The target was a GNAT family N-acetyltransferase from Cyanophyceae, and the binder a 120-residue nanobody. The site combined an aromatic and aliphatic patch, built from helices, strands and loops, with charged residues around it.

Target sequence: MKLEIITERMQLSPVTEADTDELHQLWTQPEIRKYLWDDRIIEASQTQQIVTQSISAFSDREYGLWLARLLNTKPLIGFCGYWPFFEPPQIQLIYGLSPQYWGRGLATEMARAAIDYGFQEWGFKVICASTDVPNKASIAVIKRLGMTYQKQEEINGKETIFYQLNRN

Starting nanobody: QVQLQESGGGLVQPGGSLRLSCTASESISKFARMGWYRQISGKERELVARIYTRDGSTDYSDSVKGRFTITRDNTKNTVYLQMNSLKRGDTAVYYCNALRDEKLINIEIWGQGTQVTVSS

Computed backbone of the complex, before any changes:
Amino acid sequence: MKLEIITERMQLSPVTEADTDELHQLWTQPEIRKYLWDDRIIEASQTQQIVTQSISAFSDREYGLWLARLLNTKPLIGFCGYWPFFEPPQIQLIYGLSPQYWGRGLATEMARAAIDYGFQEWGFKVICASTDVPNKASIAVIKRLGMTYQKQEEINGKETIFYQLNRN
Amino acid sequence: QVQLQESGGGLVQPGGSLRLSCTASESISKFARMGWYRQISGKERELVARIYTRDGSTDYSDSVKGRFTITRDNTKNTVYLQMNSLKRGDTAVYYCNALRDEKLINIEIWGQGTQVTVSS
Repeated sequence: MKLEIITERMQLSPVTEADTDELHQLWTQPEIRKYLWDDRIIEASQTQQIVTQSISAFSDREYGLWLARLLNTKPLIGFCGYWPFFEPPQIQLIYGLSPQYWGRGLATEMARAAIDYGFQEWGFKVICASTDVPNKASIAVIKRLGMTYQKQEEINGKETIFYQLNRN
Repeated sequence: QVQLQESGGGLVQPGGSLRLSCTASESISKFARMGWYRQISGKERELVARIYTRDGSTDYSDSVKGRFTITRDNTKNTVYLQMNSLKRGDTAVYYCNALRDEKLINIEIWGQGTQVTVSS
């Protein structure tokens, strides 16, 4: 099975152990950690744990994370994929992009590619995404992806809005 | 670092009652769930009861259903286990457990445990 995804402008590669330090640096950027990590600076060992879990999950075709780079470049610019959130766990589409690459449609481009992969290669019937209500940038991307409102509820003290997309 | 402090364990006769308390060092609204596990001597730690923050729903092991009740008091950052109709087989170390939701990871937090002994 091919796990790498090529878009118009980006290469999306499954995260590997070698990517841990670069991913950790991405995830500690203020603009990314604000909503992804509730503004916490996670430990490098926590990033390592997630990388290990993603590698295992890709092997089982359950979920996992891709790292995004512009075609023919080395710097990590973002991530996307699927991850279990909440208790009990629910698979959610997630994505993030380094701020210097915002405003170019890249977040939508990589999220679309992950959606198509999930429908075509993993046979998902419904793809879910959720975000904190104040996260207007994430909501804008979700709407451009054609995802529709499902519900809003309070989770762990935060108002969270849920969207879904059905397979055609 | 988040800490869980248990209290209320002790010696009780069969048929008696005890109430265990578990107080967290931060707001328990931040946990996805809290609960109680026990370790009977010579056995692995097993679930007793848990309560979910999202909807207040509860799970009980079959061996305690109908006898034990888990409740939560957010204002005191405390979870309680009311144990009624205690049996000798309930003798164990009881541990408080919480799951702190940290987005892509969940952190499990354990108390140090409190002994419950049911004996005549």

Numbering runs sequentially along each chain, not by an antibody scheme. All structures and binding effects were computed, not measured.

At the start, the nanobody's CDR3 lay across the target's W27, L36, W37, I50, W83 and F85, while CDR1 and CDR2 met the target's E87 and E153. Each round mutated the nanobody's best design so far, called the parent.

Round 1 tested K103->V in CDR3, where the lysine lay against the target's L36 and W37 and formed salt bridges with D38 and D132. With this mutation, binding was predicted to be poorer than the parent's. The variant could not be placed reliably. Valine has neither the reach nor the charge to pair with those aspartates, which probably mattered.

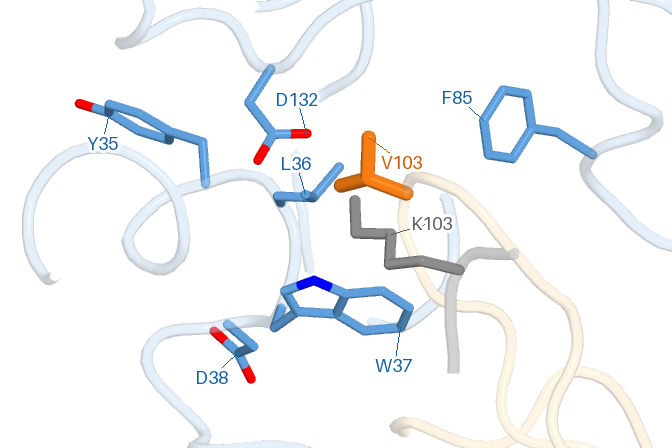
K103->V near the target's W37, D38 and D132, with the old side chain gray, the new one orange and target residues blue. In every panel, a dashed line is a polar contact in that particular model; the discussion ignores those that don't recur across predictions.

Round 2 made R33->L in CDR1, replacing an arginine paired with the target's E87. The variant's affinity was estimated to be lower than the parent's. No dependable binding mode emerged, suggesting that the charge pair helped hold this edge of the interface.

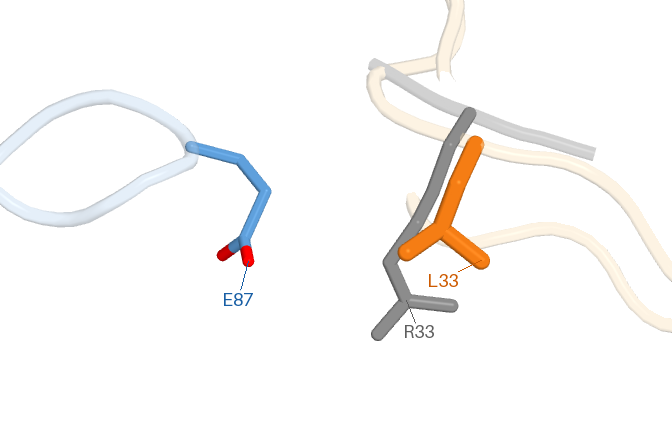
R33->L beside the target's E87.

Round 3 tried E102->M in CDR3, where the glutamate formed a salt bridge with the target's R40. Its modelled binding outperformed the parent's, and it became the new parent. Methionine rested against both W37 and R40. Elsewhere, the nanobody's R100 paired with D38 and S29 made a backbone hydrogen bond with G157, although K103 left L36 and W37. Covering the tryptophan was apparently worth more than a salt bridge, which often contributes little when exposed to water.

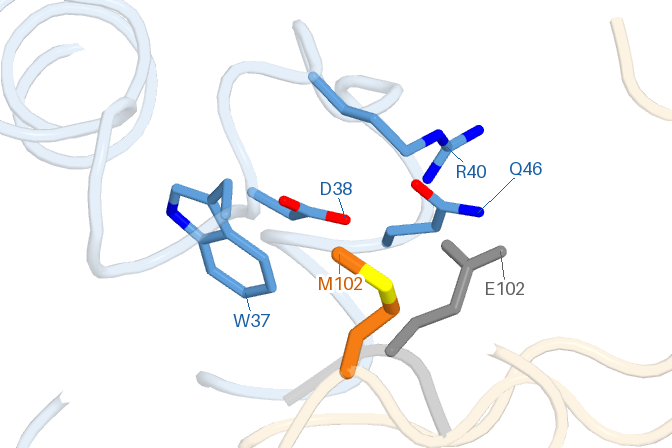
E102->M with the target's W37, D38, R40 and Q46.

Round 4 introduced K103->G, removing a side chain that now lay on the target's F85 and paired with D132. Binding was expected to be far poorer. The model found no convincing placement. Glycine gives up both packing and charge, and may also have loosened the loop.

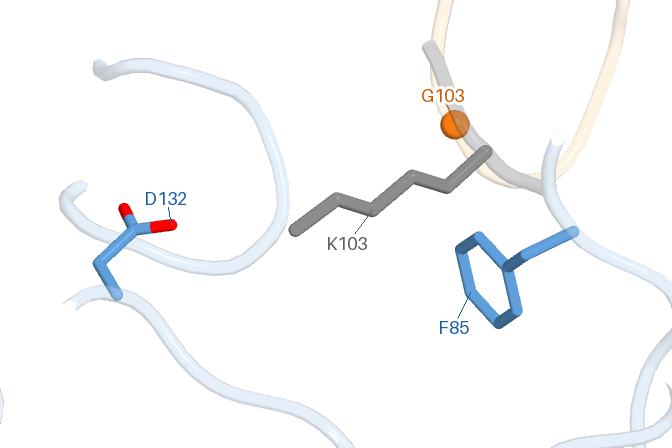
K103->G near the target's F85 and D132.

Round 5 tested D101->Q in CDR3, where the aspartate only grazed the target's F86 and N156. Affinity was estimated to be far below the parent's. The variant's position on the target was uncertain, and such faint original contacts do not explain so large a loss.

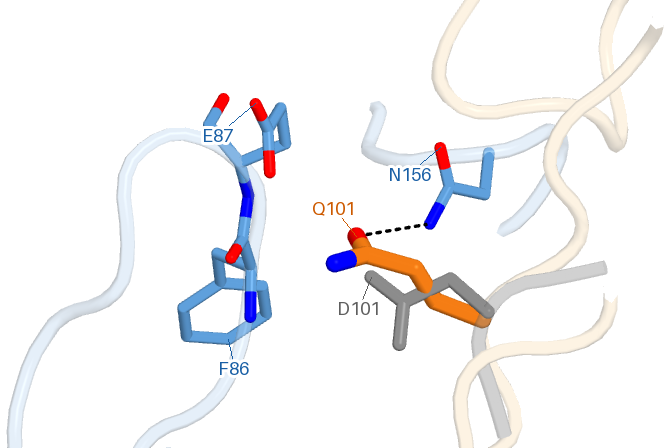
D101->Q near the target's F86, E87 and N156.

Round 6 combined S29->T/D101->N/K103->G. In CDR1, S29 shared a backbone hydrogen bond with the target's G157; D101 brushed F86 and N156, and K103 engaged F85 and D132. In the prediction, the variant underperformed the parent. All the new residues made only glancing contact, and the bonds to G157 and D132 were gone. Losing the lysine was a plausible cause, but it is unclear why the combination suffered less than K103->G alone.

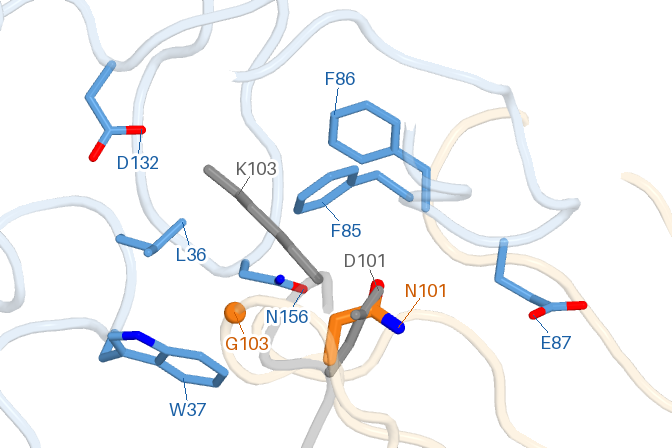
K103->G and D101->N near the target's F85, F86, D132 and N156.

Round 7 made R100->V in CDR3. The arginine paired with the target's D38 but also sat near the like-charged R40. With valine there, binding was predicted to be poorer. The new side chain scarcely reached R40 and offered D38 nothing, so relieving the repulsion seemingly did not repay what the arginine had supplied.

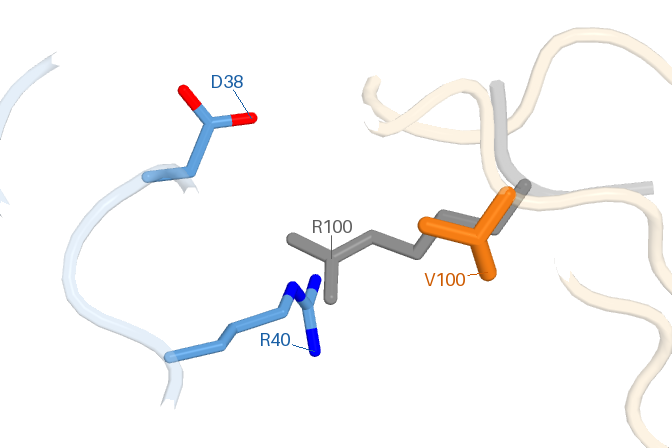
R100->V beside the target's D38 and R40.

Round 8 tried F31->R in CDR1, where the phenylalanine had only marginal contact with the target's N156. The estimated affinity was far lower than the parent's. No trustworthy complex was obtained. Target contacts do not account for this; a hydrophobic residue here may support the CDR1 loop itself.

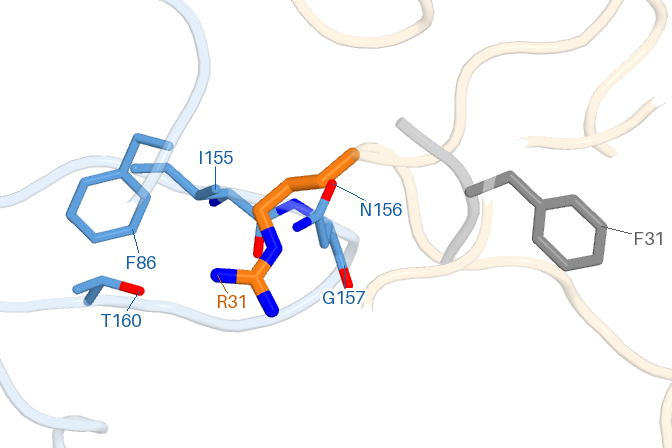
F31->R laid onto the parent's pose, near the target's I155, N156 and G157.

Round 9 tested R100->K, exchanging the arginine between the target's D38 and R40 for another positive residue. Its computed binding fell short of the parent's. Lysine stayed close to R40 without pairing with D38. Charge alone was apparently insufficient, perhaps because lysine lacks arginine's broad, hydrogen-bonding guanidinium group.

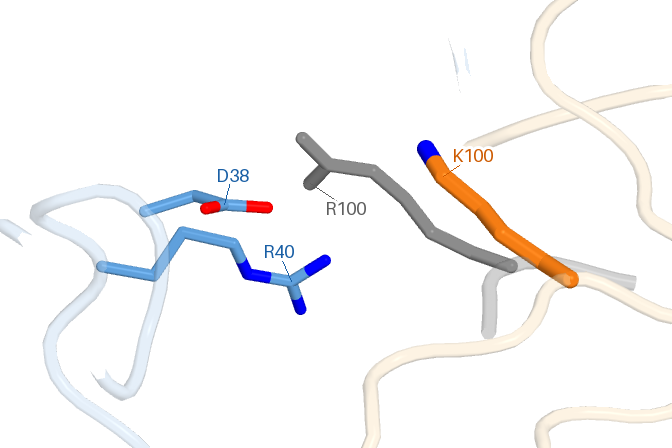
R100->K beside the target's D38 and R40.

Round 10 combined S29->R/Y52->T/M102->I. S29 held the backbone bond to the target's G157, Y52 in CDR2 had no persistent contact, and M102 lay on W37 and R40. Binding was predicted to be better, and all three mutations were carried forward. R29 kept the G157 bond and added a salt bridge with E154, T52 met E87, and I102 covered D38 as well as W37 and R40. The nanobody's R33 regained its pairing with E87, while R100 lost its own with D38. Better charge matching and closer packing could both have helped, but no single mutation can be credited.

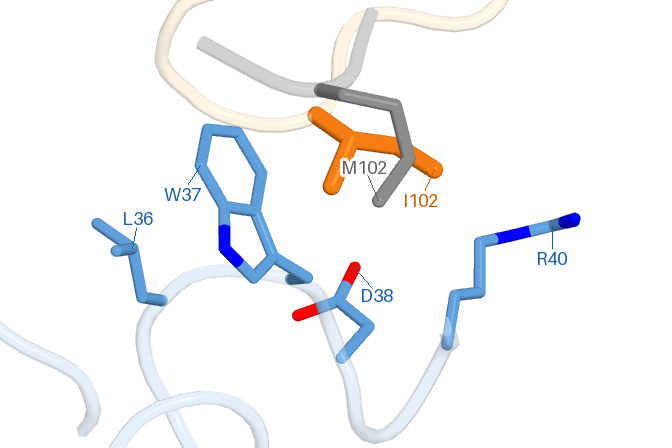
M102->I with the target's L36, W37, D38 and R40.

Round 11 made R33->N/R100->K/D101->H. R33 lay against the target's E87 and paired with it, R100 sat near R40, and D101 made a backbone hydrogen bond to N156. Affinity was estimated to be lower than the parent's. H101 settled on F86 and K100 remained near R40, but N33 hardly reached E87, and the nanobody's T52 lost that contact too. The result fitted the earlier losses at 33 and 100, and left histidine's own effect unknown.

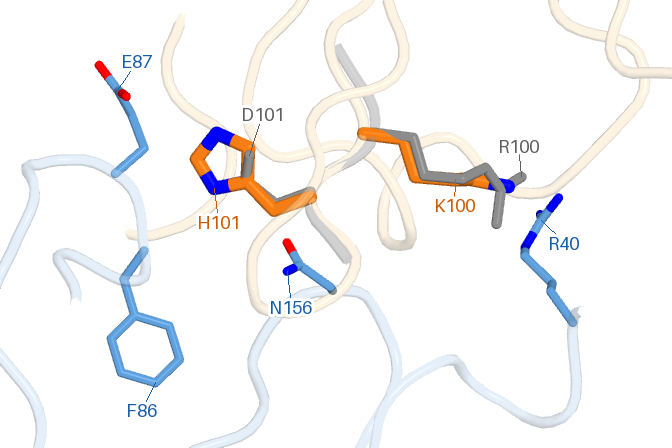
D101->H and R100->K near the target's R40, F86, E87 and N156.

Round 12 tested K103->I. The lysine now hydrogen-bonded to the backbone of the target's Y35, lay along L36 and F85, and paired with D132. The variant's modelled binding greatly underperformed the parent's. It had no reliable placement. As with valine and glycine, the likely problem was the absence of a long chain ending in a positive charge.

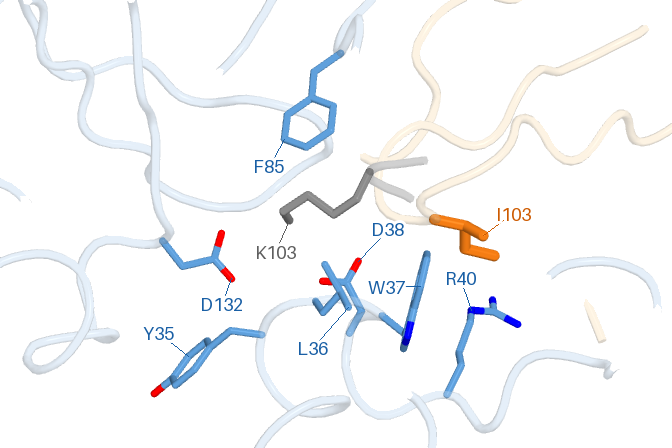
K103->I laid onto the parent's pose, near the target's Y35, L36, F85 and D132.

Round 13 tried F31->L, at the CDR1 position that skimmed the target's N156. Binding was expected to be comparable, and the parent was retained. Leucine touched N156 just as lightly, while the nanobody's D101 gained contact with F86. Set beside the arginine result, this suggested that hydrophobic character mattered more here than the aromatic ring.

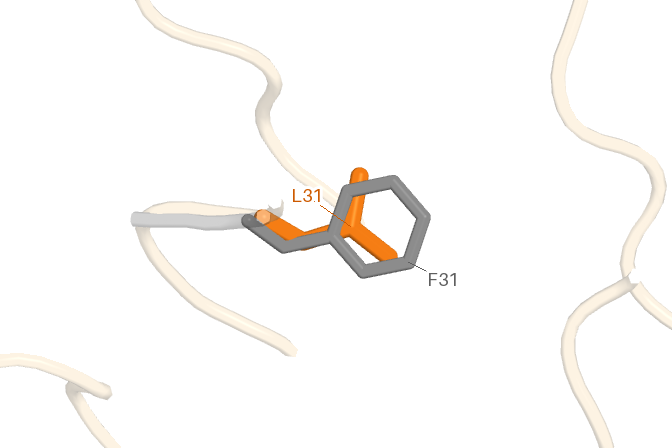
F31->L, with no target residue near enough to be drawn.

Round 14 combined I102->T/L104->F/I105->L in CDR3. I102 covered the target's W37, D38 and R40; L104 nestled among W37, I50, L65, W83, F85 and I94; and I105 met W37, Q46 and I50. Affinity was estimated to be far lower than the parent's. F104 added W27, L36 and a backbone hydrogen bond to W83, but T102 kept only a faint touch on W37, and L105 traded W37 for Q49. Uncovering the tryptophan or crowding the pocket may have been responsible, though these mutations were not tested separately.

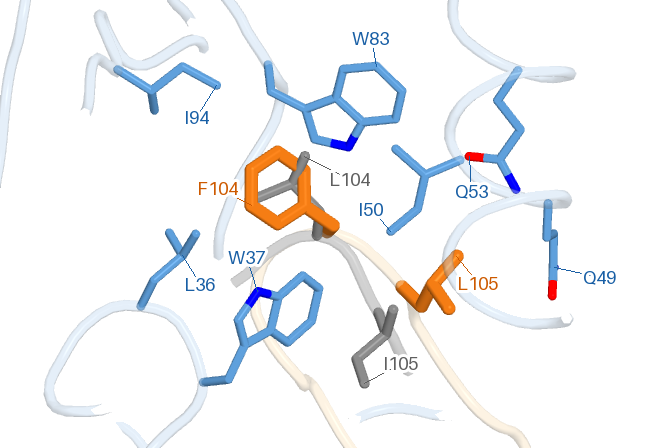
L104->F and I105->L among the target's W37, Q49, I50, W83 and I94.

Round 15 made R100->V on the current parent, where the arginine's only notable neighbour was the target's like-charged R40. In the prediction, the variant underperformed the parent. Valine made no lasting contact. With no D38 salt bridge to lose, the contacts do not explain this result; arginine may have helped shape CDR3 or contributed longer-range attraction.

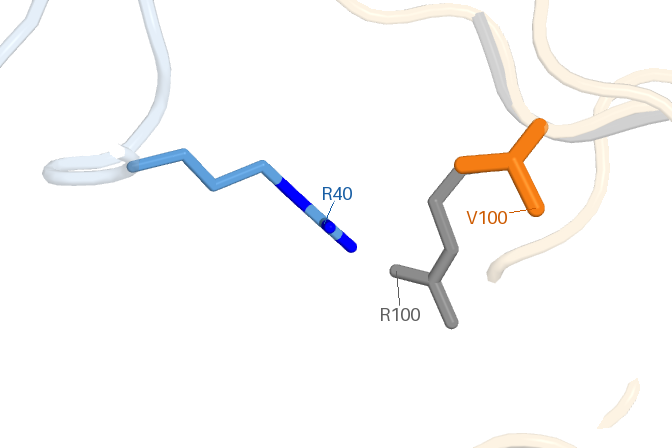
R100->V near the target's R40.

Round 16 tested D101->M, replacing the aspartate that made a backbone hydrogen bond to the target's N156. Binding was predicted to be better, and the mutation was kept. Methionine gave up that bond and lay against F86 and E87. Glutamine, similarly long and uncharged, had fared badly on an earlier parent, so nonpolar packing was a likelier reason than charge removal alone.

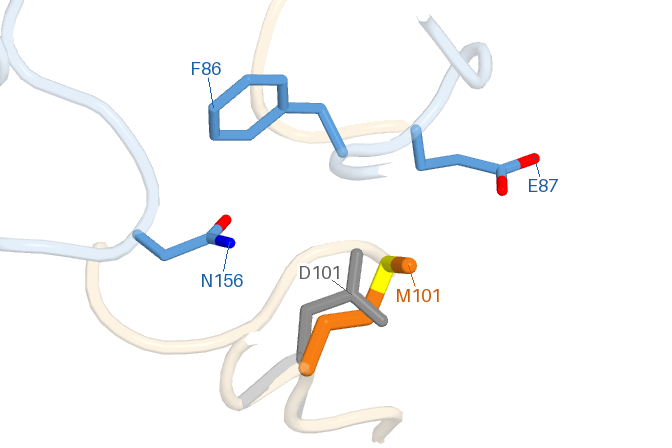
D101->M with the target's F86, E87 and N156.

That variant was the best overall, carrying S29->R/Y52->T/D101->M/E102->I relative to the start. Its predicted binding was far better than the starting nanobody's, with moderate confidence in the modelled interface.

Final nanobody: QVQLQESGGGLVQPGGSLRLSCTASESIRKFARMGWYRQISGKERELVARITTRDGSTDYSDSVKGRFTITRDNTKNTVYLQMNSLKRGDTAVYYCNALRMIKLINIEIWGQGTQVTVSS

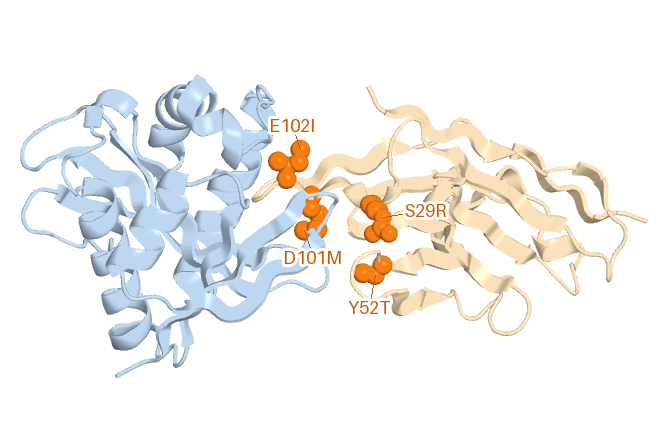
The whole final complex, with the target pale blue, the nanobody pale orange and side chains that differ from the start as orange spheres.

For this target, the predictions favored a largely nonpolar CDR3 tip. The nanobody's L104 filled the pocket around the target's W83 and F85, I102 and I105 covered W37, and M101 lay on F86. Within that stretch, position 103 called for lysine, reaching the target's D132 and the Y35 backbone. Around it, the best design matched the target's glutamates with arginines: R33 with E87, R29 with E154 and R54 with E153, although only R33 was changed on its own. The models also preferred arginine at 100, despite the nearby R40, and phenylalanine or leucine at 31.

They disfavored short or uncharged replacements for K103, neutral residues at 33, valine or lysine at 100, glutamine at 101, arginine at 31, and the combined I102->T/L104->F/I105->L change. Sparse contact with the target was a poor guide to which positions could safely be altered.